Reading a Binder Interface on FlgA: Worked Problems

Target, the flagella basal body P-ring formation protein FlgA from Roseinatronobacter (possibly one domain of it): MKWLLLLILWPPMAQAESLVATRLIRATDVIGAGDVVAHGAPAQGAAIRPEQVIGLEARVAIYPGRPVRLSDLGPAAVIERNEIVRMVYRQGPLVILSEGRALGRGSLGEQLTVMNLASRQSVQAVVSSGGLVEVIGSSGAIWGGN
Starting binder, a 67-residue minibinder: DKKEIIKEFEEIYDYYKKKIKSKKYRKEAEKQAKLRKSAMENFNFSEKLLRWMVDVFREQMKKYAQA

Backbone model:
């Protein structure tokens, strides 16, 4: 009968339950506290704590009961498609400011196309903050340096 | 093609500098023109960026002339 006590003392292989979606989380949805629950079987790459995913944006649809995988998430967009944004270009002492319409959505550091409001000319830019993009497009100095 | 865009920039400044009544704005217009001209001489801008720079400059010169 003593071997039964040894079975009771055997430590289980503890693995954290995965977070699963409580509802359909659509692409571009930002995950809130009510959207996830620790209920799923352990799954490779799935988040295990709500703080890992709250505030992130789903890159693909996540159906109810499915694991919330970190690879399916990314930073929330700070610029929405068609948003009016400030455009800044800097080159040495030159600073150029304008307004444009974002032709795509993006998070910090993402590149997107912005159309200038007055001329409808489009340029590439990098998201600097909400409502602000930094214009890119010079191919470097003609003779070096700034 | 880039040459035409740069020429257009110079024509915009020449046209508006005489129309800006404010001494303050005329000095600012000259400063902005010099900065852009210097950048165009020292860096190889894409045609799209040059077009955008010239378009923004035109709108700014219009504002200075209307003030």
């Amino acid at each position: 009968m003593k071997w039964l006590l040894l079975l009771i003392l055997w430590p289980p292989m503890a693995q954290a339950e995965s977070l699963v979606a409580t509802r359909l989380i659509r692409a571009t949805d930002v995950i809130g506290a009510g959207d996830v629950v620790a209920h799923g079987a352990p799954a490779q790459g799935a988040a295990i704590r709500p703080e890992q995913v709250i505030g992130l944006e789903a890159r693909v649809a996540i159906y109810p009961g499915r694991p919330v995988r970190l690879s399916d998430l990314g930073p929330a967009a700070v610029i929405e498609r068609n948003e009016i944004v400030r455009m800044v270009y800097r080159q040495g002492p030159l600073v150029i400011l304008s307004e444009g319409r974002a032709l795509g959505r993006g998070s910090l550091g993402e590149q997107l196309t912005v159309m200038n409001l007055a001329s409808r000319q489009s340029v590439q830019a990098v998201v600097s903050s909400g409502g602000l993009v930094e214009v890119i497009g010079s191919s470097g100095a003609i003779w070096g340096g700034n | 093609d880039k040459k035409e865009i740069i020429k257009e920039f110079e024509e915009i400044y020449d046209y508006y500098k005489k129309k800006i009544k404010s001494k303050k704005y005329r000095k600012e217009a000259e400063k902005q023109a010099k900065l852009r001209k210097s950048a165009m001489e020292n860096f190889n801008f894409s045609e799209k960026l040059l077009r955008w720079m010239v378009d923004v400059f035109r709108e700014q010169m219009k504002k200075y002339a209307q003030a």

The site on the target is built from strands, including Met87 to Gln91, Leu94 to Ser98 and Gln121 to Val123, and from loops around Pro93, Ser119 and Ile136 to Asn146. Its listed residues are mostly nonpolar or small, several are polar, and none is charged. The binder meets it with helix 2, helix 3 and the loop between them. At the start, the binder's Trp52 covers the widest patch, Phe45 and Leu49 lie near Tyr89, and Leu35 rests on Pro93.

All structures and outcomes here are computed, not measured: a model's confidence in each predicted interface stands in for the effect of each sequence change. Each design is compared with the parent, the best design so far.

Problem: Glu59 sits in helix 3 of the binder. The substitution E59W replaces a charged side chain with a large aromatic one. How does predicted binding respond?

Solution: With E59W, predicted binding is much weaker, and the parent stays. Glu59 rests against the target's Ala118; with Trp59 the model can't settle on a way for the two proteins to dock. Tryptophan's bulk is probably hard to fit here.

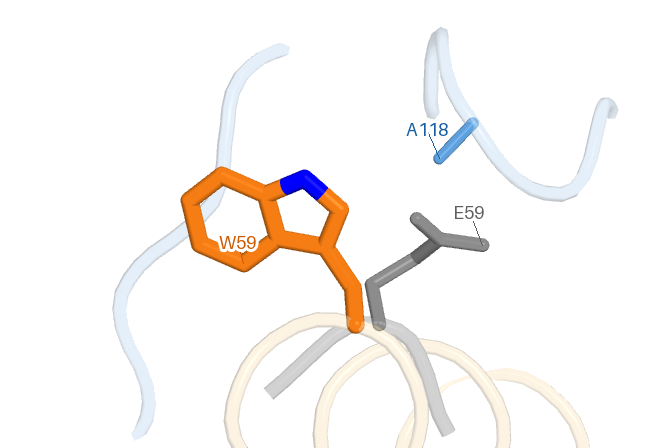
E59W on the binder, with the old side chain gray, the new one orange and the target's Ala118 blue. Throughout, dashed lines are the polar contacts of just the one model drawn; some don't hold up in repeat predictions, and the text doesn't count them.

Problem: Leu49, also in helix 3, faces the target's Tyr89 and Gly137. L49F trades it for a flat aromatic ring. Does computed binding go up or down?

Solution: Computed binding goes up with L49F, which becomes the new parent. Phe49 keeps both of Leu49's contacts and adds the target's Val135. Elsewhere, Phe45 reaches Gly137 and Trp52 gains a hydrogen bond to Ser98, while Arg36 loses Ile96 and Glu59 loses Ala118. The larger ring likely fills this nonpolar patch better.

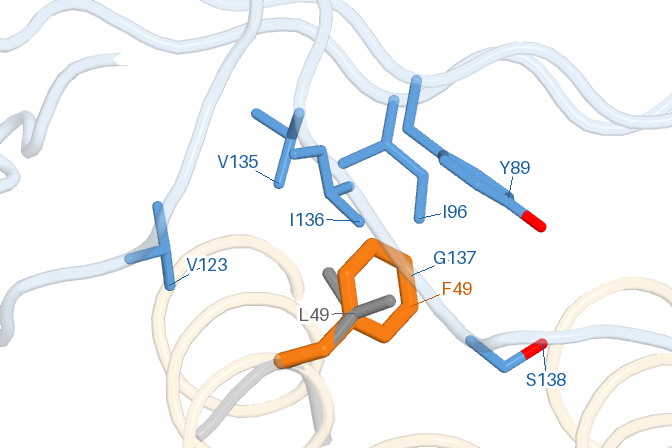
L49F, with the target's Tyr89, Ile96, Val123, Val135, Ile136, Gly137 and Ser138.

Problem: Asn44 lies in the binder's loop. N44T keeps a polar side chain but removes the amide. What follows?

Solution: N44T sends computed binding sharply down, so the parent is unchanged. Asn44 only grazes the target's Ser138, Gly140 and Ile142, yet with Thr44 the predicted docking is no longer reliable. Such light contacts don't explain so large a drop; the loss of the amide may matter.

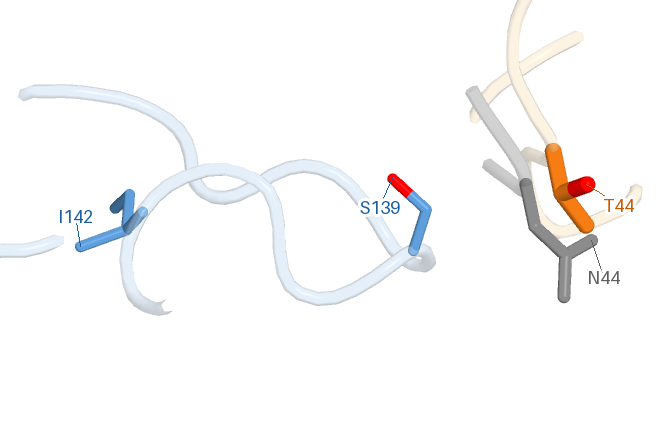
N44T, with the target's Ser139 and Ile142.

Problem: One residue along the loop is Phe45. F45K puts a long, positively charged chain in place of the ring. Is predicted binding stronger or weaker?

Solution: Much weaker: F45K is not carried forward. In the parent, Phe45 lies against the target's Tyr89 and Gly137, and with Lys45 no dependable arrangement is predicted. A charged chain is probably a poor replacement for an aromatic ring beside Tyr89.

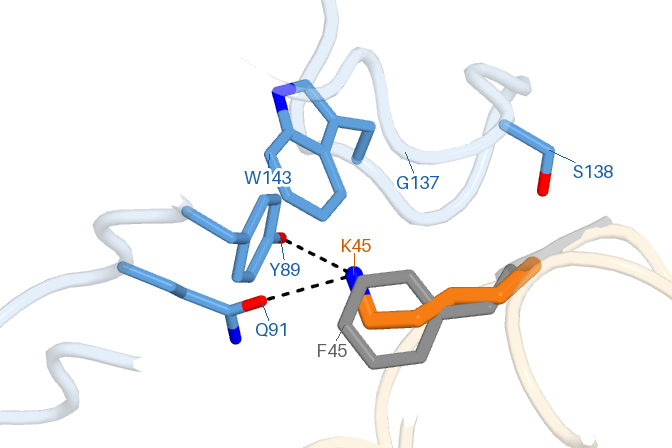
F45K, with the target's Tyr89, Gln91, Gly137, Ser138 and Trp143.

Problem: Phe43 is another aromatic residue in the loop. F43L keeps the side chain nonpolar but makes it smaller. What does the prediction say?

Solution: F43L makes predicted binding weaker, and the parent holds. Phe43 touches the target's Gln91, Gly140 and Ala141; Leu43 keeps only Gln91. Trp52 also loses its hydrogen bonds to Ser98 and Asn116, though Glu59 regains Ala118. The smaller side chain likely covers less of the target's loop.

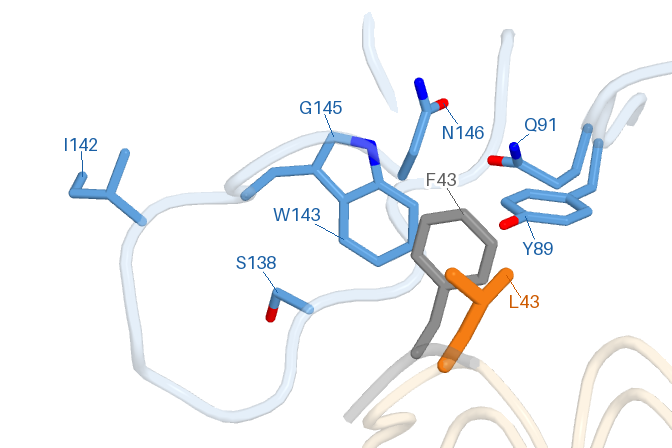
F43L, with the target's Tyr89, Gln91, Ser138, Ile142, Trp143, Gly145 and Asn146.

Problem: Return to Asn44, this time with N44F, a large aromatic side chain. Does bulk help at this position?

Solution: No; computed binding falls steeply with N44F, and Asn44 remains in the parent. Its light contacts with the target's Ser138, Gly140 and Ile142 give way to an uncertain prediction. Phenylalanine, like threonine, lacks the amide, and its size may add a further difficulty.

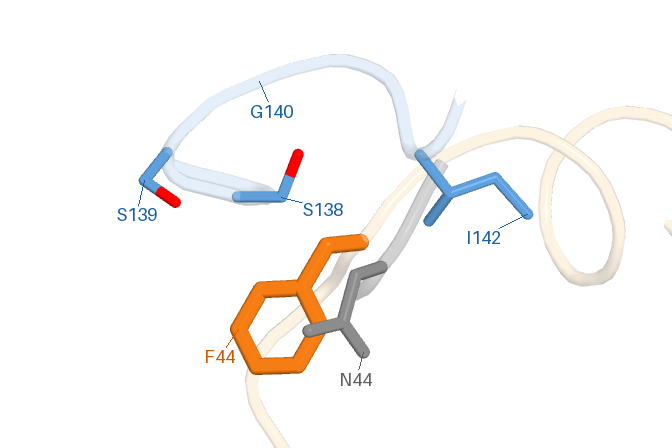
N44F laid onto the parent's pose, with the target's Ser138, Ser139, Gly140 and Ile142.

Problem: Trp52 is in the middle of helix 3. W52F keeps an aromatic ring but a smaller one. Is aromatic character enough?

Solution: Evidently not in this model: W52F leaves predicted binding far weaker, and the parent stands. Trp52 covers the target's Met87, Tyr89, Ile96, Ser98, Asn116, Val123 and Val135, and hydrogen-bonds to Ser98 and Asn116. With Phe52 the interface is not confidently predicted. Phenylalanine is smaller and its side chain can't form those hydrogen bonds, which probably accounts for the loss.

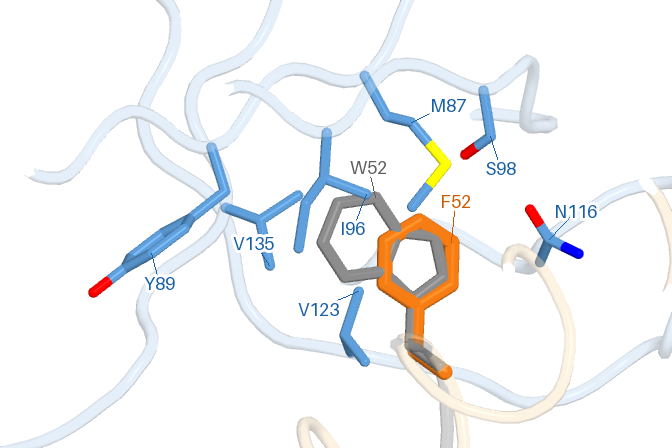
W52F laid onto the parent's pose, with the target's Met87, Tyr89, Ile96, Ser98, Asn116, Val123 and Val135.

Problem: F45M offers the loop a flexible, uncharged, nonpolar side chain at position 45. How does it compare with Phe45?

Solution: F45M drives computed binding down by a large margin, so Phe45 is kept. The ring's contacts with the target's Tyr89 and Gly137 are replaced by no trustworthy pose. Methionine is nonpolar but not aromatic, so the ring itself seems to matter, which also fits the lysine result.

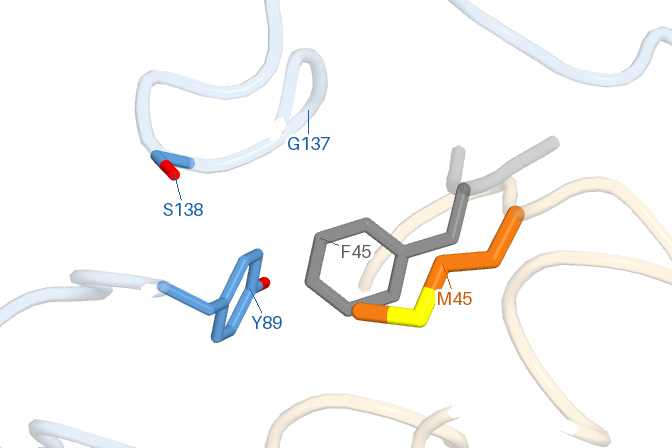
F45M, with the target's Tyr89, Gly137 and Ser138.

Problem: Asp55 is in helix 3, near the target's Ser119. D55Q makes the side chain longer and removes its negative charge. What is the effect?

Solution: Predicted binding is much weaker with D55Q, and the parent is retained. Asp55 both packs against Ser119 and hydrogen-bonds to it; once Gln55 is in place, the model loses its confident interface. Glutamine can still hydrogen-bond, so the likelier problem is its greater length or missing charge.

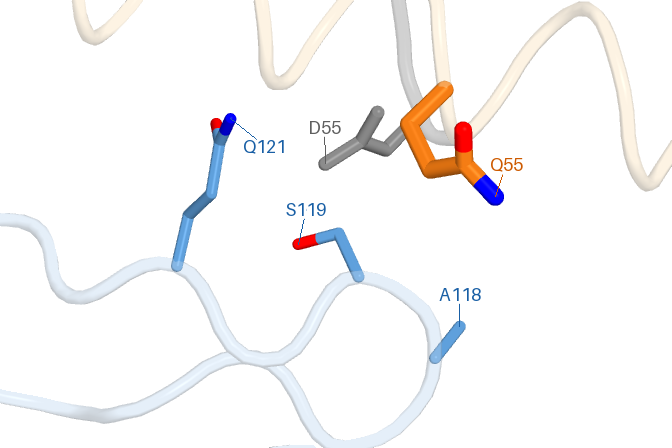
D55Q, with the target's Ala118, Ser119 and Gln121.

Problem: Arg51 in helix 3 lies over the target's Gln121. R51Y replaces the positive charge with a neutral aromatic ring. Does binding improve?

Solution: It does not: R51Y takes computed binding far down, and Arg51 stays in the parent. The contact with Gln121 is all that the parent shows here, and with Tyr51 the docking becomes unclear. That one contact doesn't explain the size of the drop, though the lost charge may contribute.

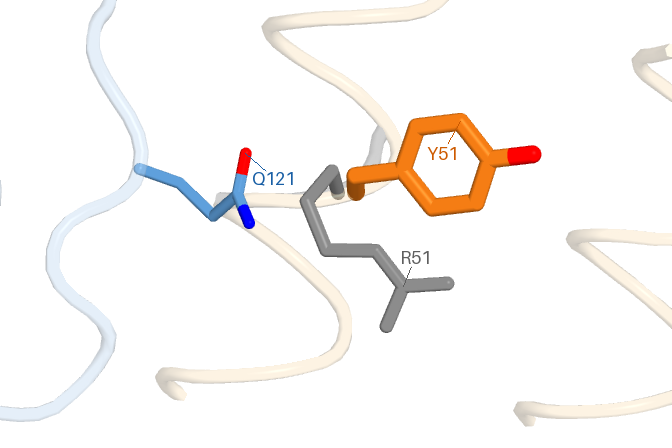
R51Y laid onto the parent's pose, with the target's Gln121.

Problem: F43G removes the side chain at position 43 of the loop altogether. What happens without it?

Solution: F43G gives weaker predicted binding and is set aside. Phe43's contacts with the target's Gln91, Gly140 and Ala141 vanish, and Gly43 makes no lasting ones. Arg36 loses Leu94, Ser46 loses a backbone-to-backbone hydrogen bond with Gly137, and Trp52 loses its hydrogen bond to Ser98. Val56 gains Ser98 and Glu59 gains Ala118. As with leucine, less side chain probably means less cover.

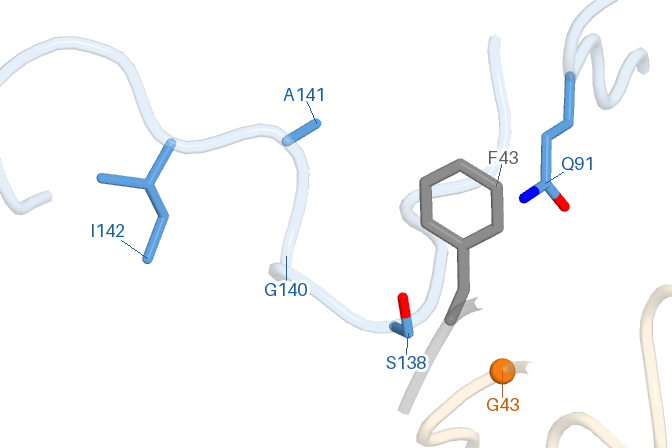
F43G, with the target's Gln91, Ser138, Gly140, Ala141 and Ile142.

Problem: Lys48 is in helix 3, at the margin of the target's Ser122 and Val123. K48S shortens it and removes its charge. Which way does the prediction move?

Solution: Upward: computed binding improves with K48S, and this design, carrying Phe49 and Ser48, is the new parent. Ser48 still makes only slight contact, now with Gln121 as well as Ser122 and Val123. Asn44's side chain gains a hydrogen bond to the backbone of Gly145, while Trp52 loses the one to Asn116. These mixed changes don't settle the cause; a small neutral side chain may simply suit this edge better.

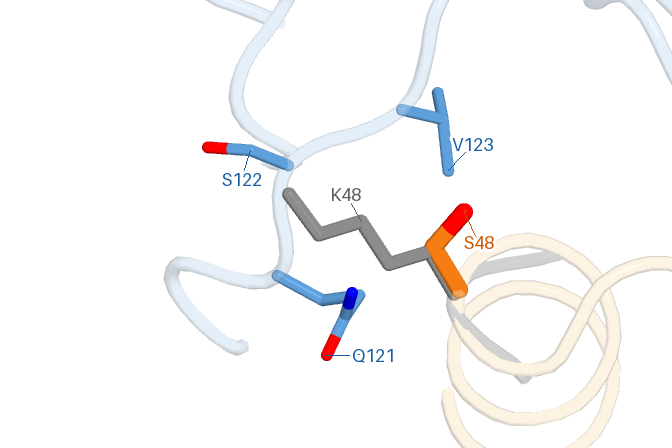
K48S, with the target's Gln121, Ser122 and Val123.

Problem: Leu35 sits in helix 2, against the target's Pro93 and Leu94. L35A cuts the side chain short but leaves it nonpolar. What is the cost, if any?

Solution: L35A makes predicted binding weaker, so Leu35 is kept. Ala35 still meets Leu94 but loses Pro93, and Asn44's hydrogen bond to the backbone of Gly145 disappears too. Alanine is likely too small to fill the space leucine occupies.

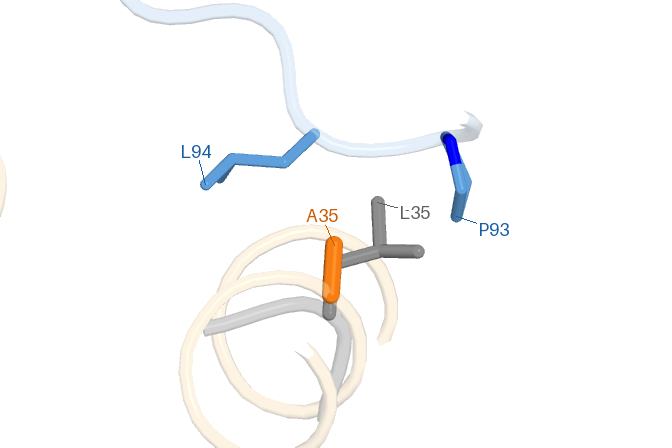
L35A, with the target's Pro93 and Leu94.

Problem: R51N tests position 51 again, with a short, neutral, polar side chain. Can it replace arginine?

Solution: Computed binding drops heavily with R51N, and the parent keeps Arg51. The contact with the target's Gln121 is lost to an unreliable prediction. Asparagine and tyrosine differ in size but both lack arginine's positive charge, so that charge may be useful, although the contact with neutral Gln121 doesn't show how.

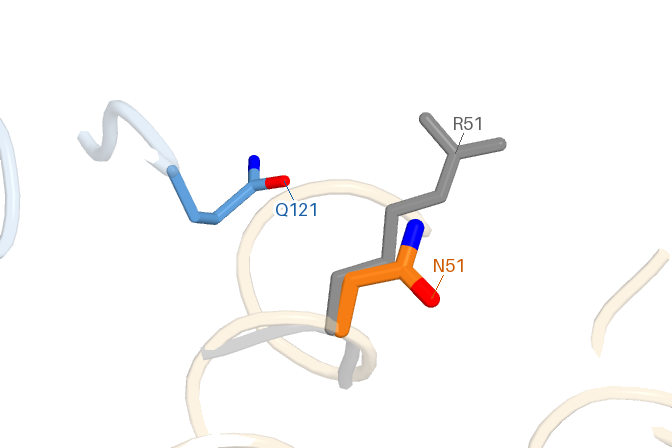
R51N laid onto the parent's pose, with the target's Gln121.

Problem: Phe49 now touches the target's Tyr89, Val135 and Gly137. F49R places a long charged chain there. Is it tolerated?

Solution: F49R is poorly tolerated: predicted binding is far weaker, and Phe49 stays. With Arg49, none of the ring's contacts can be confirmed in a confident pose. A positive charge probably sits badly in this largely nonpolar patch.

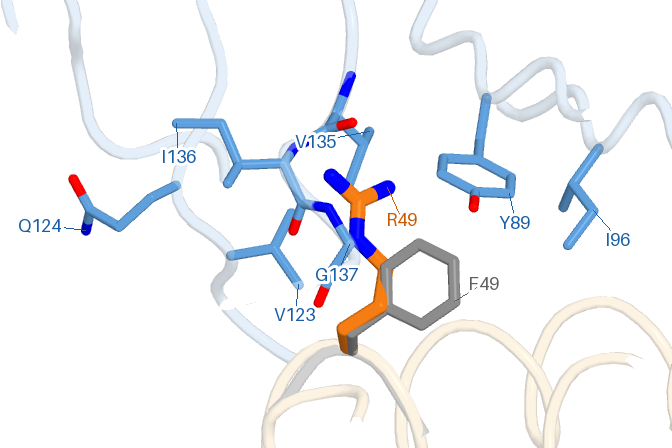
F49R laid onto the parent's pose, with the target's Tyr89, Ile96, Val123, Gln124, Val135, Ile136 and Gly137.

Problem: Asn44 now hydrogen-bonds through its side chain to the backbone of the target's Gly145. N44V substitutes a compact nonpolar side chain. Do new contacts make up for the change?

Solution: They don't; N44V lowers computed binding greatly, and the parent is unchanged. Val44 packs against the target's Ile142, and its backbone hydrogen-bonds with the backbones of Ser139 and Gly140. However, the link to Gly145 is gone, and Trp52 no longer packs on Ser98. Valine can't replace the amide's hydrogen bond, a likely part of the loss.

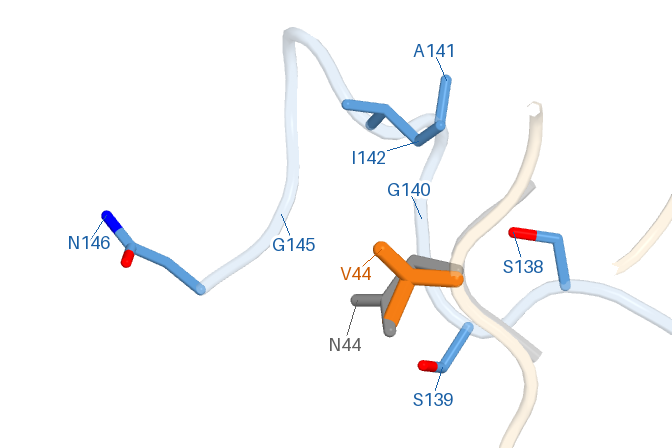
N44V, with the target's Ser138, Ser139, Gly140, Ala141, Ile142, Gly145 and Asn146.

Problem: L35Q gives helix 2 a longer, polar side chain at position 35. How does it fare beside leucine?

Solution: L35Q fares badly, with predicted binding much weaker than the parent's. Gln35 keeps the target's Pro93 but loses Leu94. A polar side chain is probably a poor match for these two nonpolar residues.

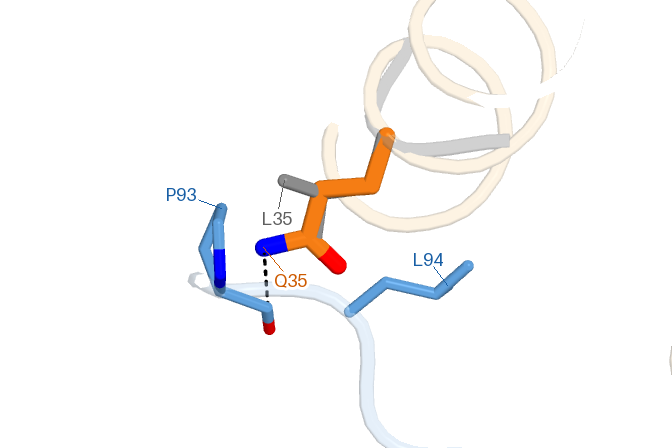
L35Q, with the target's Pro93 and Leu94.

The best design overall is therefore the parent carrying L49F and K48S. Its predicted binding is far stronger than that of the starting binder, and its interface is predicted with confidence.

Final design: DKKEIIKEFEEIYDYYKKKIKSKKYRKEAEKQAKLRKSAMENFNFSESFLRWMVDVFREQMKKYAQA

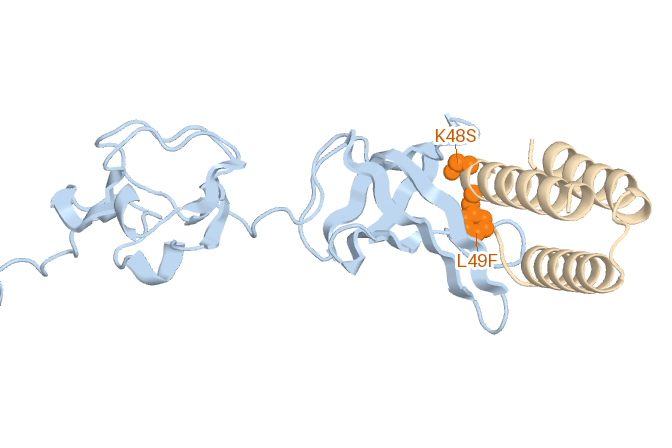
The whole final complex, with the target pale blue, the binder pale orange and the side chains that differ from the start shown as orange spheres.

What does this target want from a binder? The predictions favor a broad nonpolar and aromatic surface with a few well-placed polar groups. Trp52 is the center, and even phenylalanine is a poor substitute. Phe45 and Phe49 flank it near Tyr89 and Gly137: position 45 favors an aromatic ring over lysine or methionine, and position 49 favors phenylalanine over leucine, and strongly over arginine. Phe43 adds cover on the loop, where smaller side chains cost less but still weaken the prediction. Leu35 should stay nonpolar and large enough to reach both Pro93 and Leu94.

The polar positions are just as selective. Asn44 outperforms threonine, phenylalanine and valine, perhaps because of its amide. Asp55 is favored beside Ser119, and Arg51 beside Gln121, though the contacts don't fully explain arginine's importance. At the edge, serine is favored over lysine at position 48, for reasons that remain unclear. The predictions advise against charge at positions 45 and 49, a polar side chain at 35, and tryptophan at 59.